# A minibinder against a YhcG N-terminal domain

The starting design is a 78-residue minibinder that rests two helices and their connecting loop against a bacterial YhcG N-terminal domain-containing protein.

Target: METNEKMKSFDEIVALIDNARNNAIKKANEELIMLYWNVGQYISQKVAAAEWGDSIVDELADFIKSNYPKIKGFNRRRLYRMKQFYETYKDNEFVSPLVTQISWTNHLTILSKTKSMEEKELRLLKK

Starting binder: RRRDDDDDDDDDDEADALLEEIKTQLSGAPSLSDFRFVFTQFAIYILLSDDDFPDDLFPRQAELFKRAYERFRRRESQ

Binder helix 2 lays F39, I44 and L47 along a largely hydrophobic target surface that includes I33, Y36, F85 and Y89. An acidic binder loop passes target R77, R78 and R81, and helix 3 brings F58 against target F85 and Y89.

All structures and outcomes here are computed predictions, untested by experiment. Each step mutates the reference, meaning the best design so far, and is compared with it.

## Helix 2 and the acidic loop

The first step, F39L/I46V/D52Q/F58L, is predicted to be very harmful. The variant cannot be placed reliably on the target. In the reference, binder F39 and F58 both touch target F85 and Y89, and leucines may cover these rings less well, though no single mutation can be blamed.

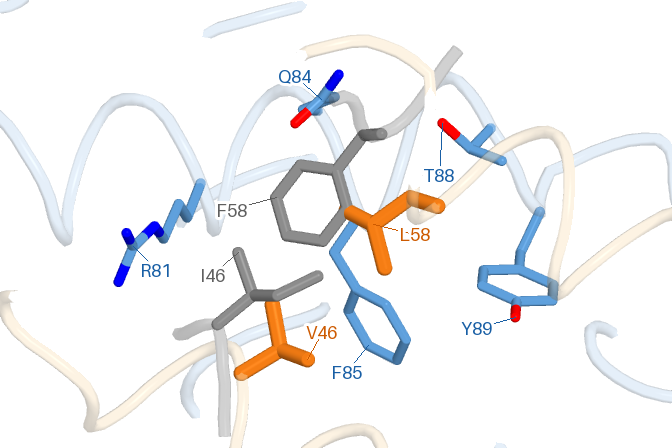
Binder F58L and I46V near target R81, F85 and Y89, with old side chains gray, new ones orange and target residues blue. In every panel, a dashed line is a polar contact in that particular model; the text goes by what most predictions agree on, which may be fewer bonds.

D50T alone is predicted to be harmful. In the loop, binder D50 forms a salt bridge with target R78 and a backbone hydrogen bond with R77. Threonine makes neither and only grazes R77 and R81. An acid probably suits this positively charged patch better.

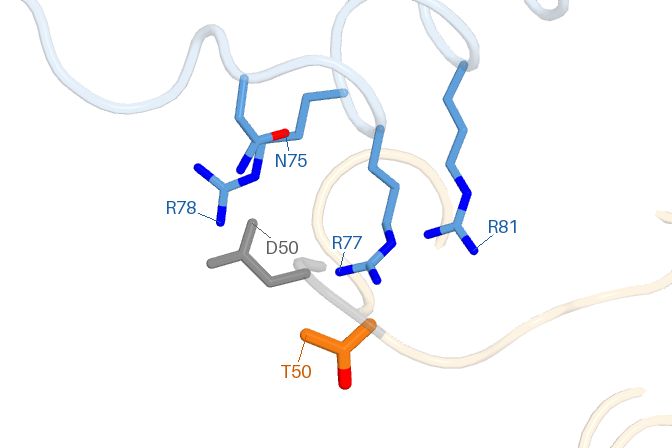
Binder D50T beside target R77, R78 and R81.

For R36A/A43M/I44L/D52N, the prediction is severe harm, with no dependable binding arrangement. Binder I44 normally fits among target N29, L32, I33 and Y36, while A43 faces F85 and R36 touches L98. Reshaping these neighbouring contacts together may spoil the fit of helix 2.

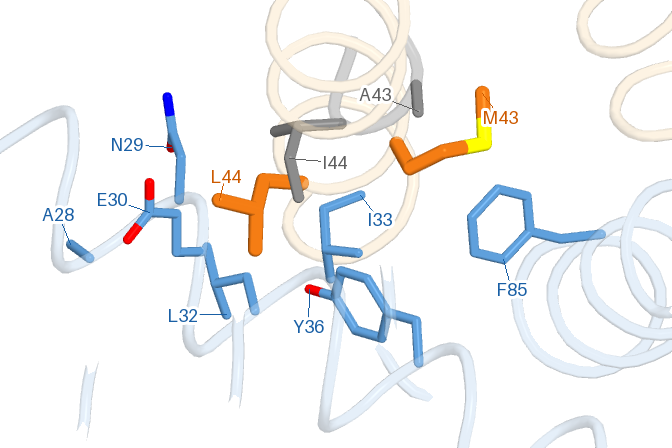
Binder I44L and A43M, overlaid on the reference pose, near target I33, Y36 and F85.

R36L/A43I/L48E/Q61F is predicted to be harmless, leaving the design about level and the reference unchanged. Binder I43 reaches target Y89 as well as F85, and E48 adds a hydrogen bond to Y36. Meanwhile, binder position 36 leaves target L98, position 61 loses its hydrogen bond to Y89, and F39 slips off F85. Gains and losses may cancel.

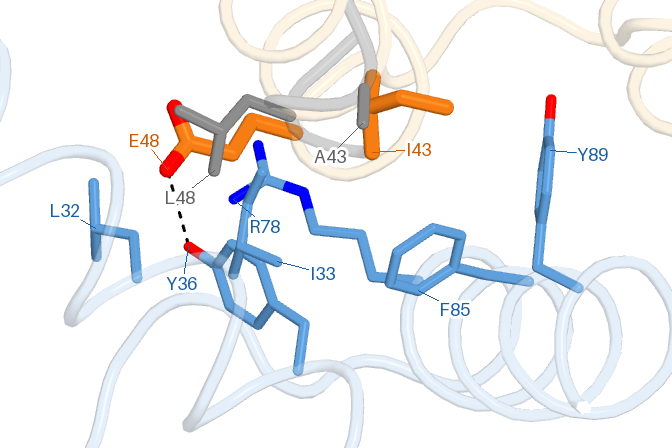
Binder L48E and A43I near target Y36, R78, F85 and Y89.

The pair L47I/L48D is predicted to be helpful and becomes the reference. Binder I47 keeps leucine's contacts with target Y36, R81, M82 and F85. D48 preserves the contacts with target Y36 and R78 and adds a hydrogen bond to Y36. An acid plausibly suits a site between a tyrosine hydroxyl and an arginine, although the two mutations share the credit. Binder D50 loses its salt bridge to target R78, so that bridge appears dispensable here.

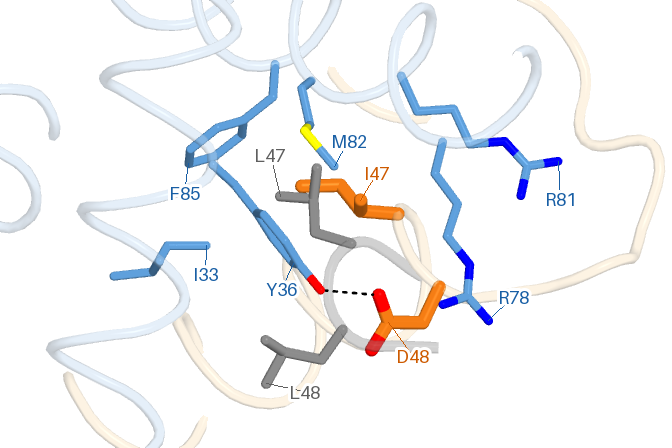
Binder L47I and L48D among target Y36, R78, R81, M82 and F85.

## The flanks of the interface

D34L/F37W/D51I/R73E is predicted to be strongly harmful, and its position on the target is uncertain. In the reference, binder F37 lies against target I25 and K26, D34 brushes K26, and D51 makes a backbone hydrogen bond with R81. Binder R73 has no lasting contact. Removing acids near basic target residues, or crowding position 37, could be responsible.

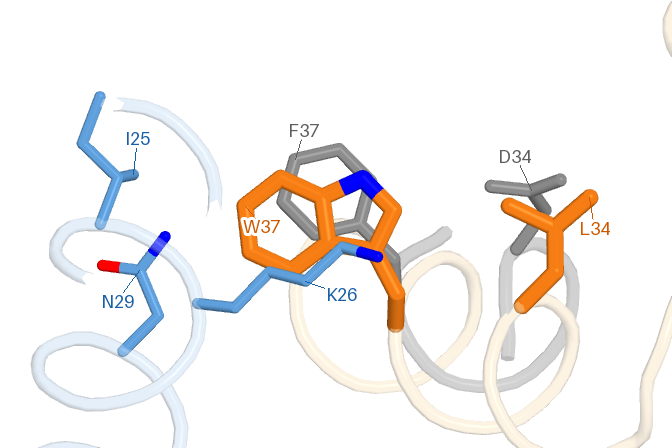
Binder F37W and D34L near target I25, K26 and N29.

A large harmful effect is also predicted for R36K/F65E/Y69W/E70D, which yields no trustworthy complex. Binder F65 and Y69 ordinarily cover target F94, with F65 also reaching V95, while R36 meets L98 and E70 stays clear. Putting glutamate against a hydrophobic patch is a plausible cause, but it is not tested alone.

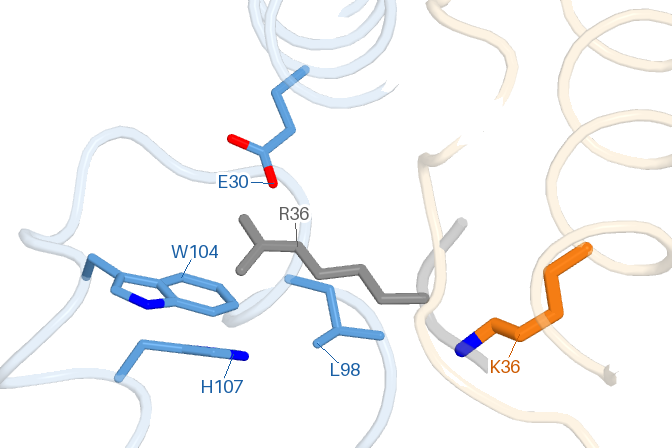
Binder R36K, overlaid on the reference pose, near target E30 and L98.

K66A/R73W is predicted to be harmless but no real gain, and is not kept. Alanine gives up binder K66's faint contact with target F94, while tryptophan reaches target M117 from a previously unengaged position. An added peripheral contact need not improve a design.

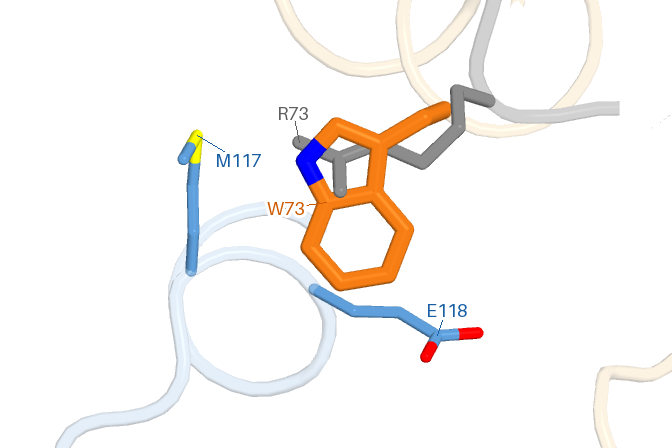
Binder R73W near target M117 and E118, with the old binder overlaid on the new pose.

## The middle of the binding face

R36E/I44T/I46K/D48A is predicted to be very harmful, leaving no credible placement. Threonine offers less hydrophobic surface than binder I44 to target L32 and I33, and alanine cannot make D48's side-chain hydrogen bond to target Y36. The step also changes the charge beside target L98 and puts lysine near R81, so several causes are possible.

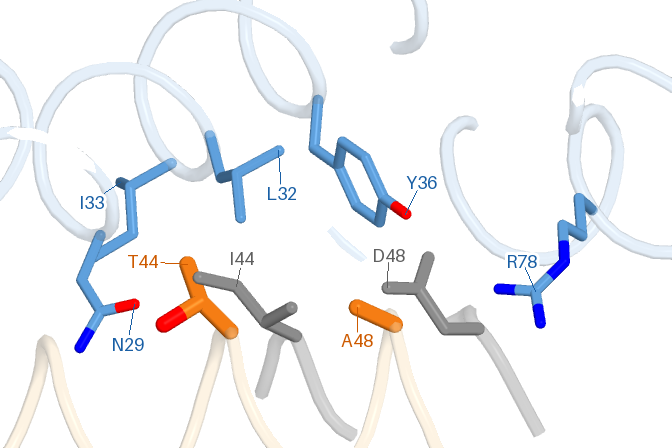
Binder I44T and D48A near target L32, I33, Y36 and R78.

On its own, A43N is predicted to be severely harmful, and the binder no longer settles convincingly on the target. Binder A43 sits against target F85. Size alone seems an insufficient explanation, since isoleucine was tolerated here alongside other mutations. Burying an amide without hydrogen-bond partners may be the difficulty.

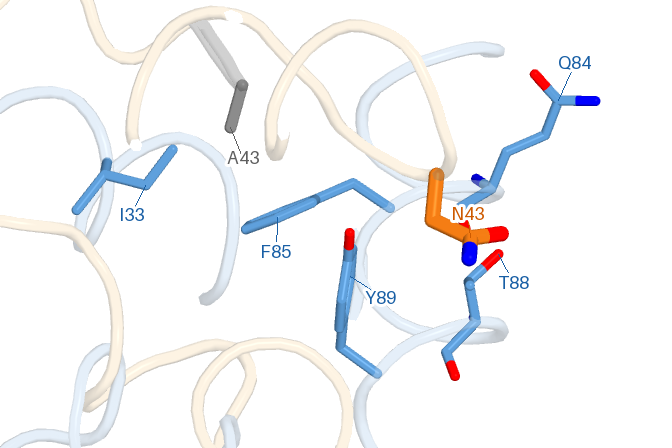
Binder A43N, overlaid on the reference pose, near target I33, F85 and Y89.

Q41M is predicted to be neutral, so the reference stands. Either side chain at this helix 2 position only skims target N29. Elsewhere, binder L32 meets target E118 and binder D55 hydrogen bonds to target Q84, without a net benefit.

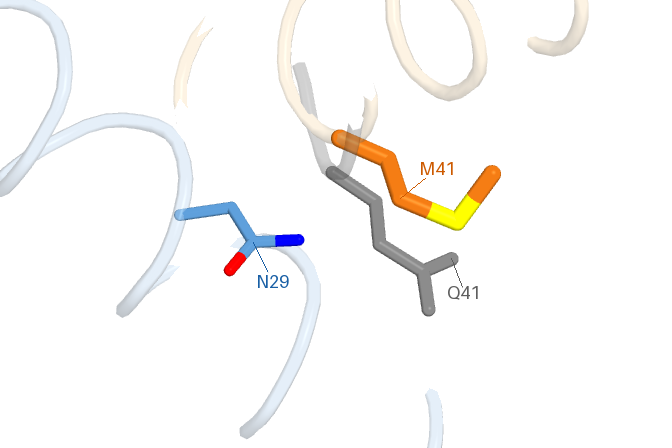
Binder Q41M beside target N29.

With F39V/F58N, the predicted effect is very harmful, and no reliable pose emerges. Binder F39 spans target F85, Y89 and V95, while F58 covers Q84, F85, T88 and Y89. As in the first step, both rings go at once, suggesting that at least one is needed.

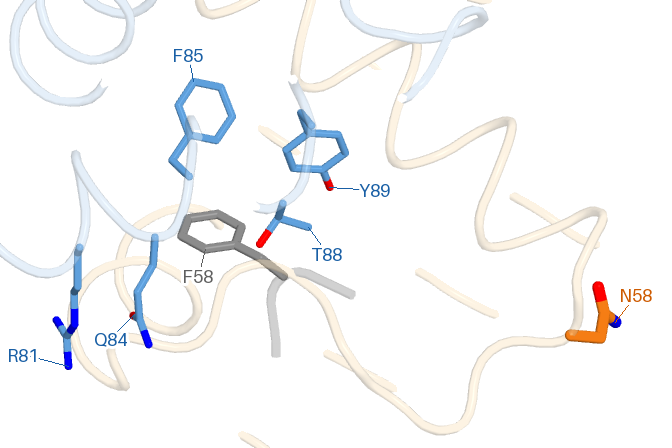
Binder F58N, overlaid on the reference pose, near target Q84, F85, T88 and Y89.

A43S is predicted to be helpful and joins the reference. Serine touches target F85 just as alanine does, so the contacts do not explain the gain. A small hydroxyl may be accommodated where asparagine's larger amide is not.

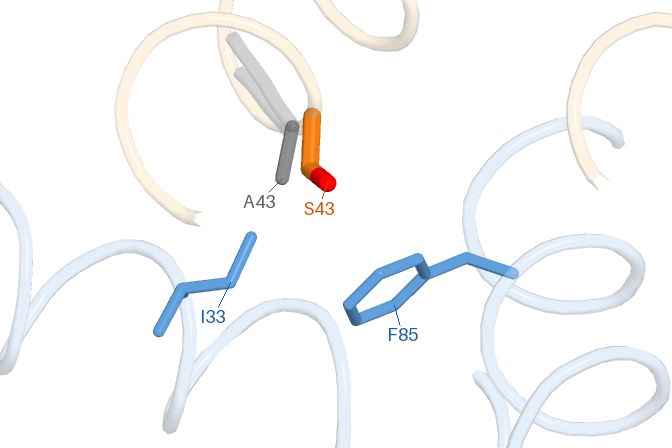
Binder A43S near target I33 and F85.

## Helix 3 and its neighbours

S33D/D52E/F53W/F58T is predicted to do great harm, with the binder's placement unresolved. In the reference, binder S33 and F53 only brush the target, whereas D52 forms a salt bridge with target R77 and F58 lies against F85 and Y89. Losing the ring at 58 is again a suspect, though the loop changes may contribute.

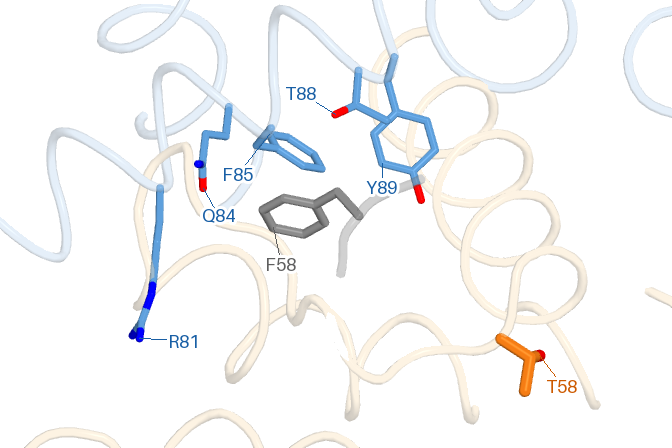
Binder F58T, overlaid on the reference pose, near target R81, F85 and Y89.

F37H/E63R/K66T/E70R is predicted to be helpful, and all four mutations are carried forward. Binder H37 keeps the contact with target K26, and position 63 remains unengaged. Two previously free helix 3 positions find partners: T66 hydrogen bonds to target N92, and R70 forms a salt bridge with E93. Binder F35 also gains target F94 and L98, and F39 gains F94. Polar pairing at this target loop may help seat the nearby rings, though no mutation is isolated.

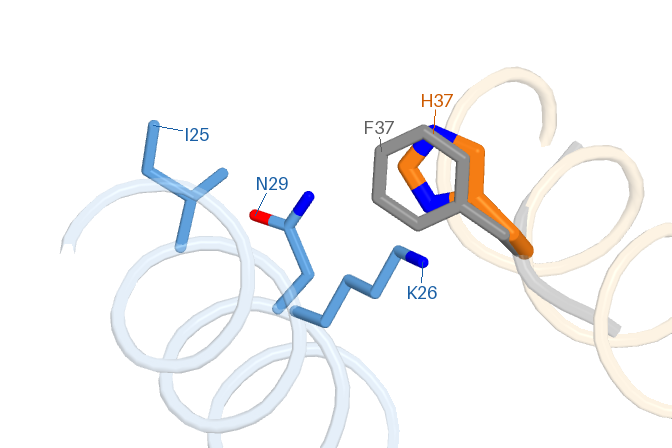
Binder F37H near target I25, K26 and N29.

R36I/Q61W is predicted to be strongly harmful. Binder I36 still touches target L98 but loses arginine's reach to I102, while W61 retains a hydrogen bond to Y89. Binder F65 gains target V95, but F35 and F39 lose F94, and D48 no longer rests against R78. These wider losses may explain the result, since the similar R36L and Q61F were tolerated in an earlier combination.

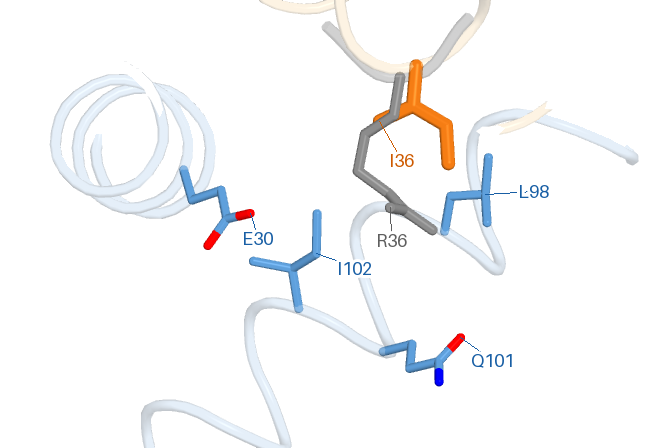
Binder R36I near target L98, Q101 and I102.

## What the target wants

The best design combines F37H/A43S/L47I/L48D/E63R/K66T/E70R. It is predicted to be far better than the start, with a confidently modelled interface.

Final binder: RRRDDDDDDDDDDEADALLEEIKTQLSGAPSLSDFRHVFTQFSIYIIDSDDDFPDDLFPRQARLFTRAYRRFRRRESQ

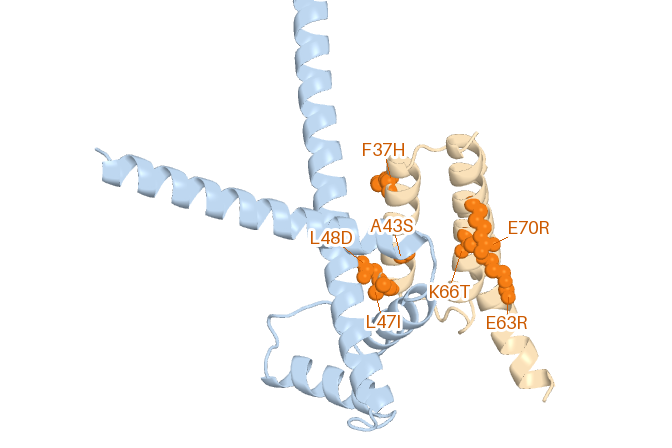
The final complex, with the target pale blue, the binder pale orange and side chains that differ from the start as orange spheres.

The predictions favor a hydrophobic centre. Binder F39 and F58 cover target F85 and Y89, while F35, F65 and Y69 gather around F94. Isoleucines at binder 44 and 47 fill the surface near target I33, Y36 and M82. At binder 43, facing target F85, serine does better than alanine.

Around this centre, they favor matched polar groups: an acid at binder 48 for target Y36 and R78, aspartates at 50 to 52 beside the target's arginines, and T66 and R70 for target N92 and E93. Binder R36 reaches target L98 and I102, and Q61 hydrogen bonds to Y89.

The clearest mutations to avoid are A43N and D50T, each tested alone. Removing the rings at binder 39, 58 or 65, or replacing I44, also looks risky, although that evidence comes only from combined mutations.